# Side-chain replacements in a minibinder against an ImmA/IrrE metallo-endopeptidase

The target was an ImmA/IrrE family metallo-endopeptidase from Actinomycetes.

Target sequence: MKTTIAQAPRDLLSLLRVVESAPDGDLDWAKHCTRQQAVILRLLIPGGQVTDLVTLADTVGIPISLMDHIPVPGIAFPIKDGWHIHISESLTPTAQIRVALHELKHVIDHPLRHKGEHRAAGFSAADYEYLADYFAACALAEHEP

Starting binder sequence: SDAEELEEEMAAYGNTDDEDERYAARLAKSKTKQRLEEGASAKEALKFFRRFAKYFEKVMEEN

Backbone model:
């Protein structure tokens, strides 16, 4: 009798969002949570390494598309009931993966950033961009100096 | 001026009841403000904003 317990979480995005507790503007705490999210992603990605966009998209359940004529390296956005990530096809494959991870972090952080009356003191747009870069670096096992 | 035109266009974009369009407008404004913070001129920012808005119009039509 073998169970499918490993499929109990409905999606990885929900799991990653649970890691983040309500921040109070403490960037060091947010970085800690961000590193934990990156570790969880690597544990669940086949092969333990983020090496291609198809595997990443399948693992997180978010369509990732390569686009021409996109005016930014990448962007994440919702349409109706689903998230989408668009990445510039003009980037190198390595850059495409890094940008996709950066955008994924914005999707993870979306409810925290855009919900409730409780604003996180000290969390600016620049802080969220920093956390997205930090997430990507951690997910790629790149260490900060 | 280009800066006045940018402010007018950003204020007008996304004035809709559609939640997806409002989100796209917020993204366009945020990315444009980031470009300005990184040193883009008002002319460059206006050109970028128009490209971004047009990109999302196509995305919304295809979905």
């Amino acid at each position: 009798m073998k169970t499918t317990i490993a499929q109990a979480p409905r999606d990885l995005l929900s799991l990653l969002r649970v890691v983040e507790s309500a921040p109070d503007g403490d960037l060091d705490w947010a970085k800690h949570c961000t590193r934990q999210q990156a570790v969880i992603l690597r544990l669940l990605i086949p092969g333990g390494q983020v090496t291609d966009l198809v595997t990443l998209a399948d693992t997180v359940g978010i369509p990732i598309s390569l686009m021409d004529h996109i005016p930014v390296p990448g962007i994440a956005f919702p349409i109706k009931d689903g998230w989408h990530i668009h990445i510039s096809e003009s980037l190198t494959p390595t850059a495409q993966i890094r940008v996709a991870l950066h955008e994924l972090k914005h999707v993870i952080d979306h409810p925290l950033r855009h919900k409730g009356e409780h604003r996180a003191a000290g969390f600016s747009a620049a802080d969220y961009e920093y956390l997205a870069d930090y997430f990507a670096a951690c997910a790629l096992a790149e260490h900060e100096p | 001026s280009d800066a006045e035109e940018l402010e007018e266009e950003m204020a007008a974009y996304g004035n809709t009841d559609d939640e997806d369009e409002r989100y796209a407008a917020r993204l366009a404004k945020s990315k444009t403000k980031q470009r300005l913070e990184e040193g883009a001129s008002a002319k460059e920012a206006l050109k970028f904003f128009r490209r971004f808005a047009k990109y999302f119009e196509k995305v919304m039509e295809e979905n």

All structures and outcomes described here were predicted computationally and have not been verified by measurement.

## 1. Arg51 to Trp

Arg51, in the binder's third helix, rested against target Pro71. Replacement with Trp was predicted to render the binder far less potent, and the parent sequence was kept. No reliable binding mode emerged. Aromatic rings often stack well on proline, but a rigid indole may not have fitted where the flexible arginine did.

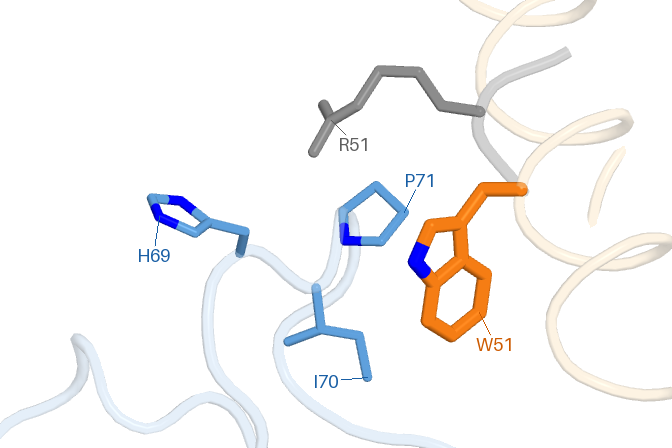
Arg51 to Trp, with the old side chain in gray, the new one in orange, and target His69, Ile70 and Pro71 in blue. Each close-up shows one of several predicted models, with close polar atoms joined by dashes; only those that persist from model to model count as bonds in the text.

## 2. Asp20 to Tyr and Leu27 to Trp

In the binder's second helix, Asp20 touched target Ile79 and hydrogen-bonded to the Lys80 backbone, while Leu27 grazed target Ala76 and Phe77. The double replacement was classed as sharply lowering predicted affinity and was dropped. The binder could not be placed with confidence. Two larger rings may have crowded the interface, although their effects were not separated here.

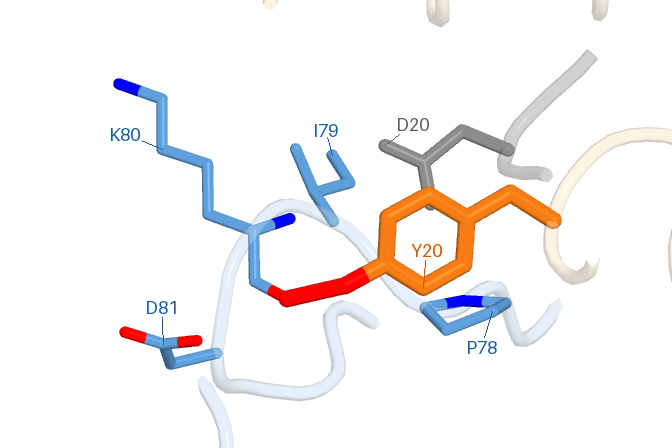
Asp20 to Tyr beside target Pro78, Ile79, Lys80 and Asp81.

## 3. Phe48 to Met and Tyr55 to Arg

Binder Phe48 lay against target Pro71 and Val72, and binder Tyr55 met target Ile70 and Pro71 while hydrogen-bonding to His86. Carrying Met and Arg instead, the design was predicted to bind far worse than the parent sequence, which was retained. Its orientation was uncertain, perhaps because flexible chains could not replace two flat rings against this nonpolar target loop.

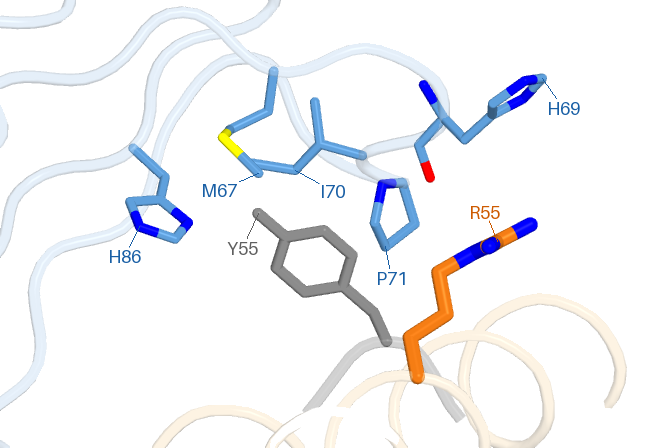
Tyr55 to Arg, overlaid on the parent's pose, near target Ile70, Pro71 and His86.

## 4. Val59 to Gln

Val59, late in the binder's third helix, contacted target Phe77. Following replacement with Gln, the modelled complex was less stable, so Val stayed. Gln reached both Phe77 and His86 of the target, but target Pro71 lost its contact with binder Phe48 and its backbone hydrogen bond with binder Arg35. The longer, polar side chain may have shifted the binder off that loop.

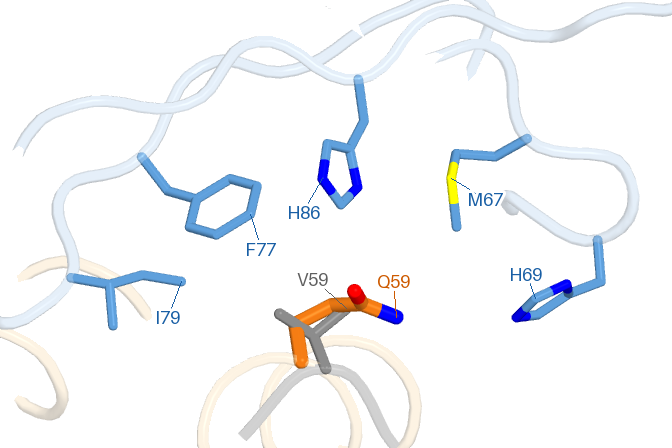
Val59 to Gln near target Phe77, Ile79 and His86.

## 5. Tyr55 to Ser and Phe56 to Trp

Binder Tyr55 engaged target Ile70, Pro71 and His86, and its neighbor Phe56 covered target Ile75 and Phe77. Were the binder to take on Ser and Trp here, the expected result would be a large loss of binding, so neither was adopted. No dependable complex was obtained. A cavity left by Ser, crowding by Trp, or both could have been responsible.

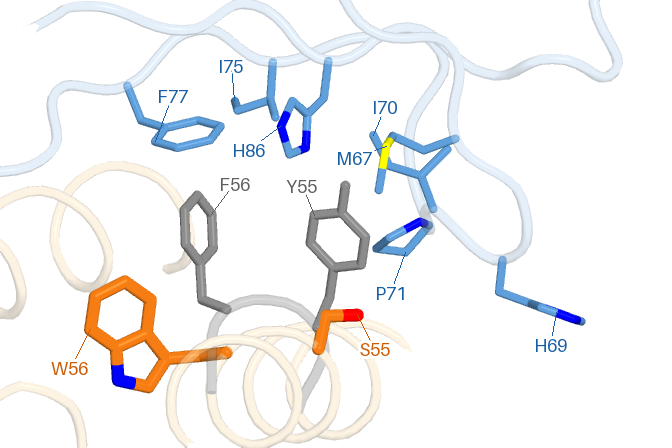
Tyr55 to Ser and Phe56 to Trp, overlaid on the parent's pose, with target Pro71, Ile75, Phe77 and His86.

## 6. Phe56 to Leu

Binder Phe56, which lay on target Ile75 and Phe77, was next replaced alone. Leu rendered the binder less potent in the prediction and was discarded. It only brushed target Ile75, and binder Phe48 lost contact with target Pro71. Hydrophobicity alone seemed insufficient without the reach and shape of the phenyl ring.

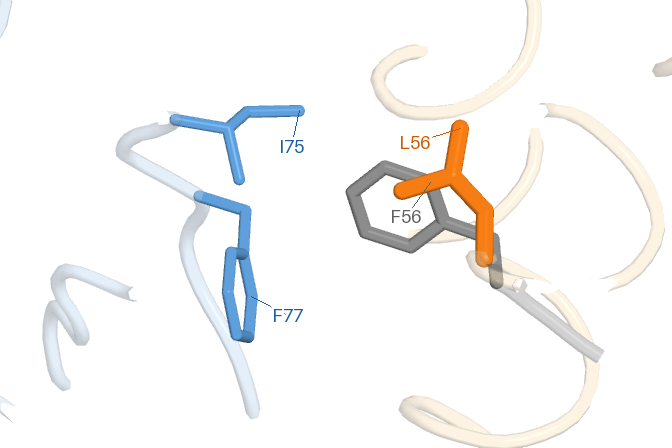
Phe56 to Leu beside target Ile75 and Phe77.

## 7. Phe52 to Lys

Binder Phe52 sat against target Pro71, Val72 and Ile75. The Lys design was predicted to be strongly affinity-lowering and was set aside. It had no well-defined position on the target, probably because a charged amine is costly to bury among nonpolar side chains and the ring's packing was gone.

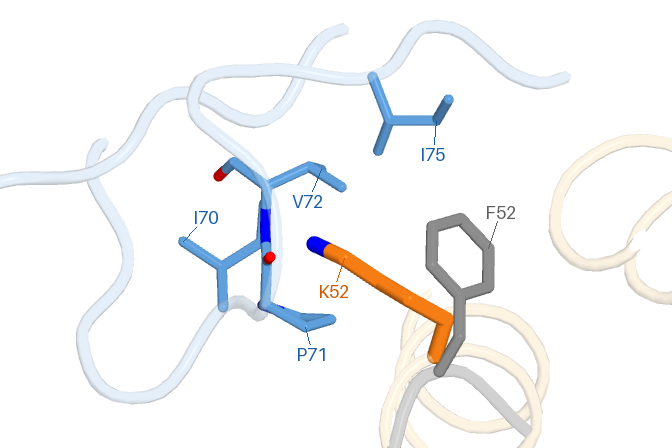
Phe52 to Lys, overlaid on the parent's pose, with target Pro71, Val72 and Ile75.

## 8. Asp20 to Tyr

Binder Asp20, the partner of target Ile79 and the Lys80 backbone, was now replaced by itself. With Tyr, the design was computed to bind far worse than the parent sequence, and Asp remained.

Tyr kept the hydrogen bond and touched target Pro78, Ile79 and Lys80. Binder Met60 also reached target Ile79, while binder Arg35 lost its hydrogen bond to target Pro71. These contacts did not readily explain so large a decline.

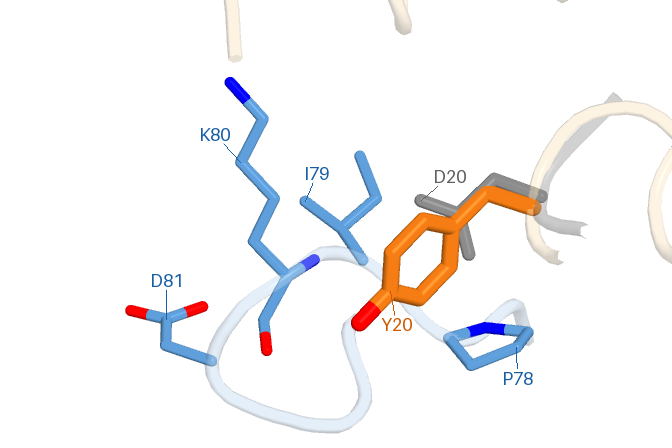
The single replacement Asp20 to Tyr, with target Pro78 through Asp81.

## 9. Phe48 to Leu and Val59 to Lys

Binder Phe48 met target Pro71 and Val72, and binder Val59 met target Phe77. After replacement with Leu and Lys, the complex was predicted to be far less stable, and the pair was rejected. No trustworthy arrangement was found. The lost ring, the new charge beside a nonpolar patch, or both may have unseated the third helix.

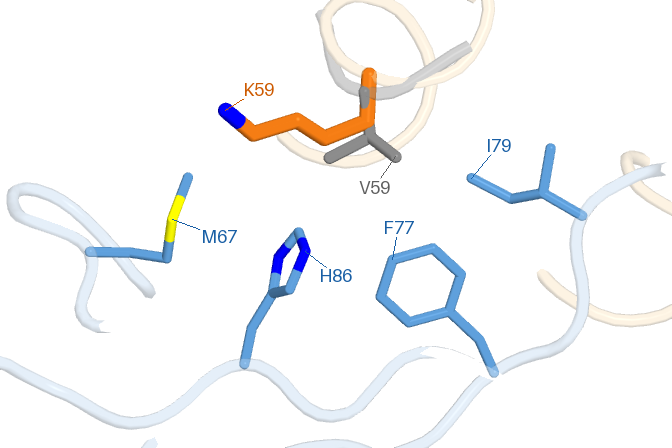
Val59 to Lys near target Met67, Phe77, Ile79 and His86.

## 10. Lys31 to His

Lys31, in the binder's second helix, made only glancing contact with target Ile75, Glu103 and Glu129. The expected result of taking on His was an improvement in binding, and this design became the parent sequence. His settled against target Val72, and binder Arg51 gained a hydrogen bond to the backbone of target Ile70. A compact, largely neutral ring plausibly suited this nonpolar edge better than a lysine with no firm salt bridge.

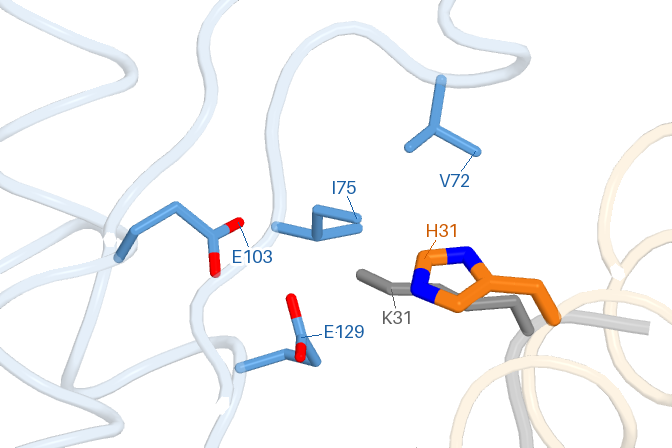
Lys31 to His with target Val72, Ile75, Glu103 and Glu129.

## 11. Phe48 to Val

In the new parent, binder Phe48 still covered target Pro71 and Val72. Replacement with Val was predicted to make the binder much less potent and was not kept. Val made no lasting target contact, and the hydrogen bond from binder Arg51 to target Ile70 disappeared. It was probably too short to reach the loop, consistent with the declines in the paired designs that removed this ring.

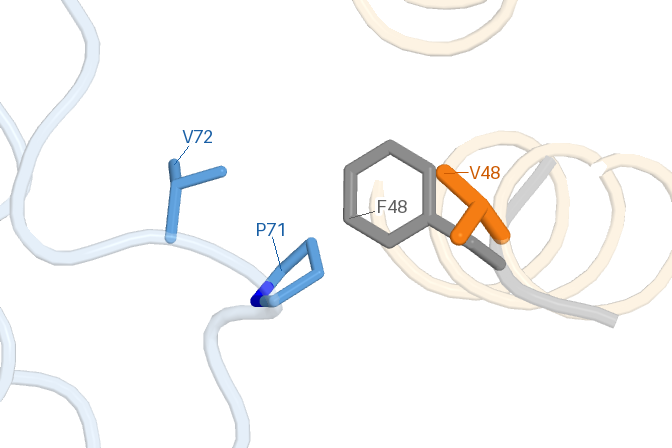
Phe48 to Val beside target Pro71 and Val72.

## 12. Phe56 to Tyr

This replacement added a hydroxyl to the binder ring lying on target Ile75 and Phe77. The design was classed as lowering predicted affinity, so Phe was retained. Tyr preserved both contacts, but binder Asp20 let go of target Ile79 and Lys80, and binder Tyr23 left target Phe77. Accommodating the hydroxyl may have displaced the second helix.

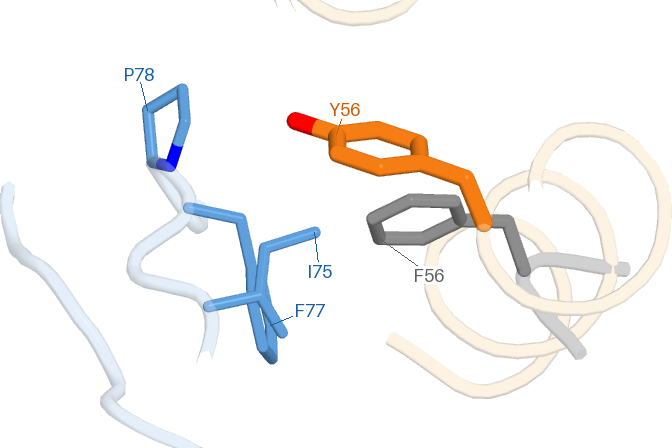
Phe56 to Tyr with target Ile75, Phe77 and Pro78.

## 13. Ala12 to Gly

Ala12, in the binder's first helix, had no persistent contact with the target. Carrying Gly, the design was predicted to bind about as well as the parent sequence, which stayed unchanged. Gly likewise did not engage the target, and any cost to the helix apparently mattered little at this distance from the interface.

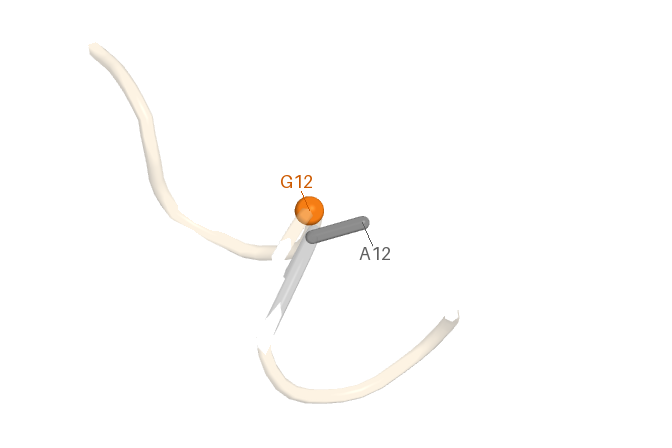
Ala12 to Gly, with no target residue near enough to be drawn.

## 14. Glu8 to Arg and Tyr13 to Leu

Neither Glu8, in the binder's first helix, nor Tyr13, in the following loop, touched the target steadily. Following both replacements, the modelled complex was more stable, and the design became the parent sequence. The new residues also stayed clear of the target, so contacts did not explain the gain. An effect on the binder's fold or charge was possible, but neither replacement could be credited alone.

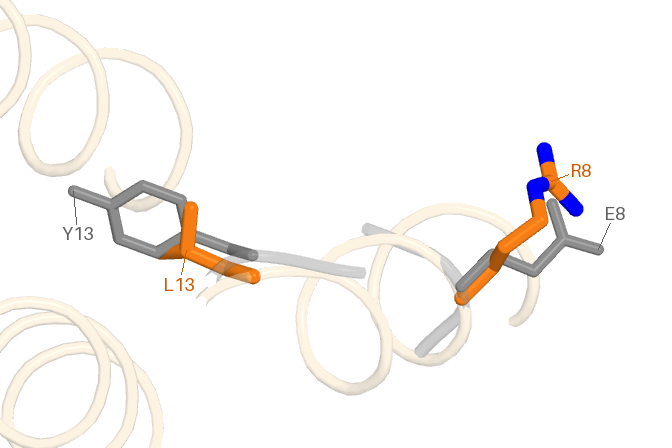
Glu8 to Arg and Tyr13 to Leu, with no target residue close enough to show.

## 15. Tyr55 to His and Val59 to Leu

Binder Tyr55 now contacted target His69, Ile70, Pro71 and Ile75 and hydrogen-bonded to His86, while binder Val59 touched target Phe77 and His86. Adopting His and Leu was predicted to bring a large loss of binding, so the parent was kept. The binding geometry was unresolved. The smaller, more polar His may have failed to span the site, or Leu may have fitted poorly.

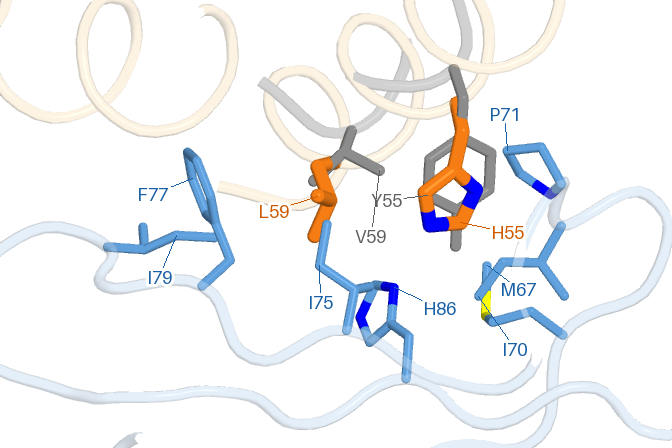
Tyr55 to His and Val59 to Leu near target Ile70, Pro71, Phe77 and His86.

## 16. Ala28 to Val

Ala28, in the binder's second helix, made no sustained target contact. Val rendered the binder more potent in the prediction and was carried into the parent sequence. It formed no steady contact either, and binder His31 lost its contact with target Val72. The interface thus offered no explanation, although Val may have improved packing within the binder.

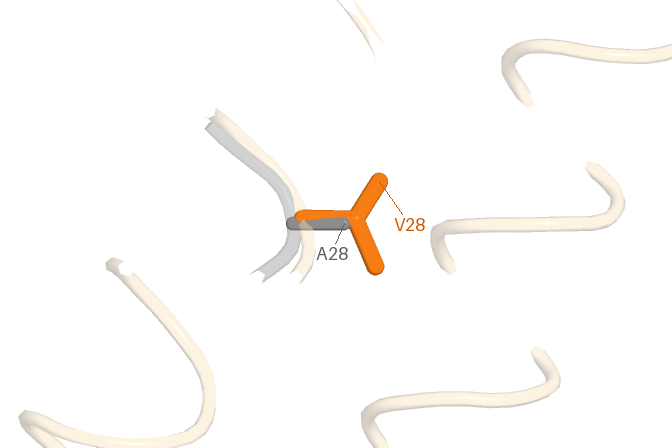
Ala28 to Val, with no target residue within drawing range.

## 17. Tyr55 to Thr

In this parent, binder Tyr55 lay against target Met67, His69, Ile70 and Pro71 and hydrogen-bonded to His86. The Thr design was predicted to be strongly affinity-lowering and was dropped. No convincing docked structure emerged. Thr offered a hydroxyl but, like Arg, Ser and His before it, probably could not combine broad ring packing with a hydrogen bond at the same reach.

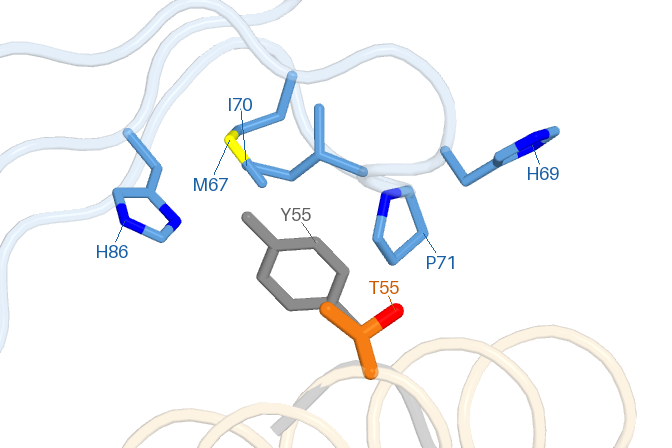
Tyr55 to Thr, overlaid on the parent's pose, with target Met67, His69, Ile70, Pro71 and His86.

## The resulting binder and the target's preferences

The best design combined Glu8 to Arg, Tyr13 to Leu, Ala28 to Val and Lys31 to His, and was predicted to bind far better than the starting binder.

Final sequence: SDAEELEREMAALGNTDDEDERYAARLVKSHTKQRLEEGASAKEALKFFRRFAKYFEKVMEEN

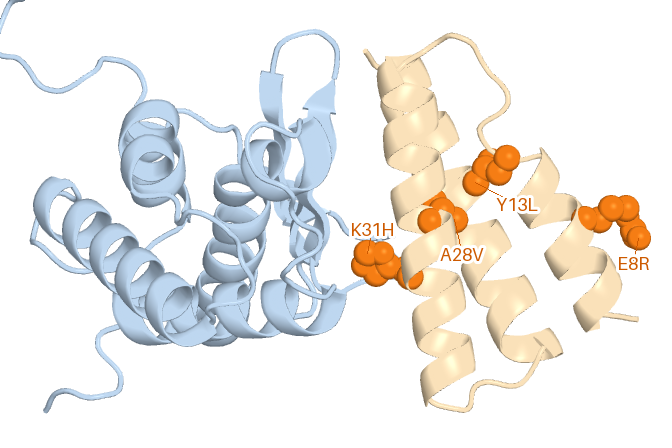
The final complex, with the target in pale blue, the binder in pale orange and side chains that differ from the start as orange spheres.

The predictions favored an aromatic face on the binder's third helix. Phe48 and Phe52 covered target Pro71 and Val72, Tyr55 bridged that loop and target His86, and Phe56 lay across target Ile75 and Phe77. Beside these rings, the binder fared better with Arg than Trp at position 51, and with compact, nonpolar Val than Gln at 59.

On the second helix, Asp was preferred to Tyr at position 20, opposite the backbone of target Lys80. Other final contacts were never tested individually: binder Tyr23 with target Phe77, Pro78, Trp83 and His110, binder Leu27 with target Ile75, and binder Met60 and Asn63 with target Ile79.

The predicted gains arose outside this core, from His31 at its edge and from Val28 and the Arg8 and Leu13 pair, which had no steady target contact. The predictions therefore favored varying the surroundings while preserving the aromatic face, and disfavored shrinking its rings, adding charge or polarity to it, or placing bulkier residues at established contacts.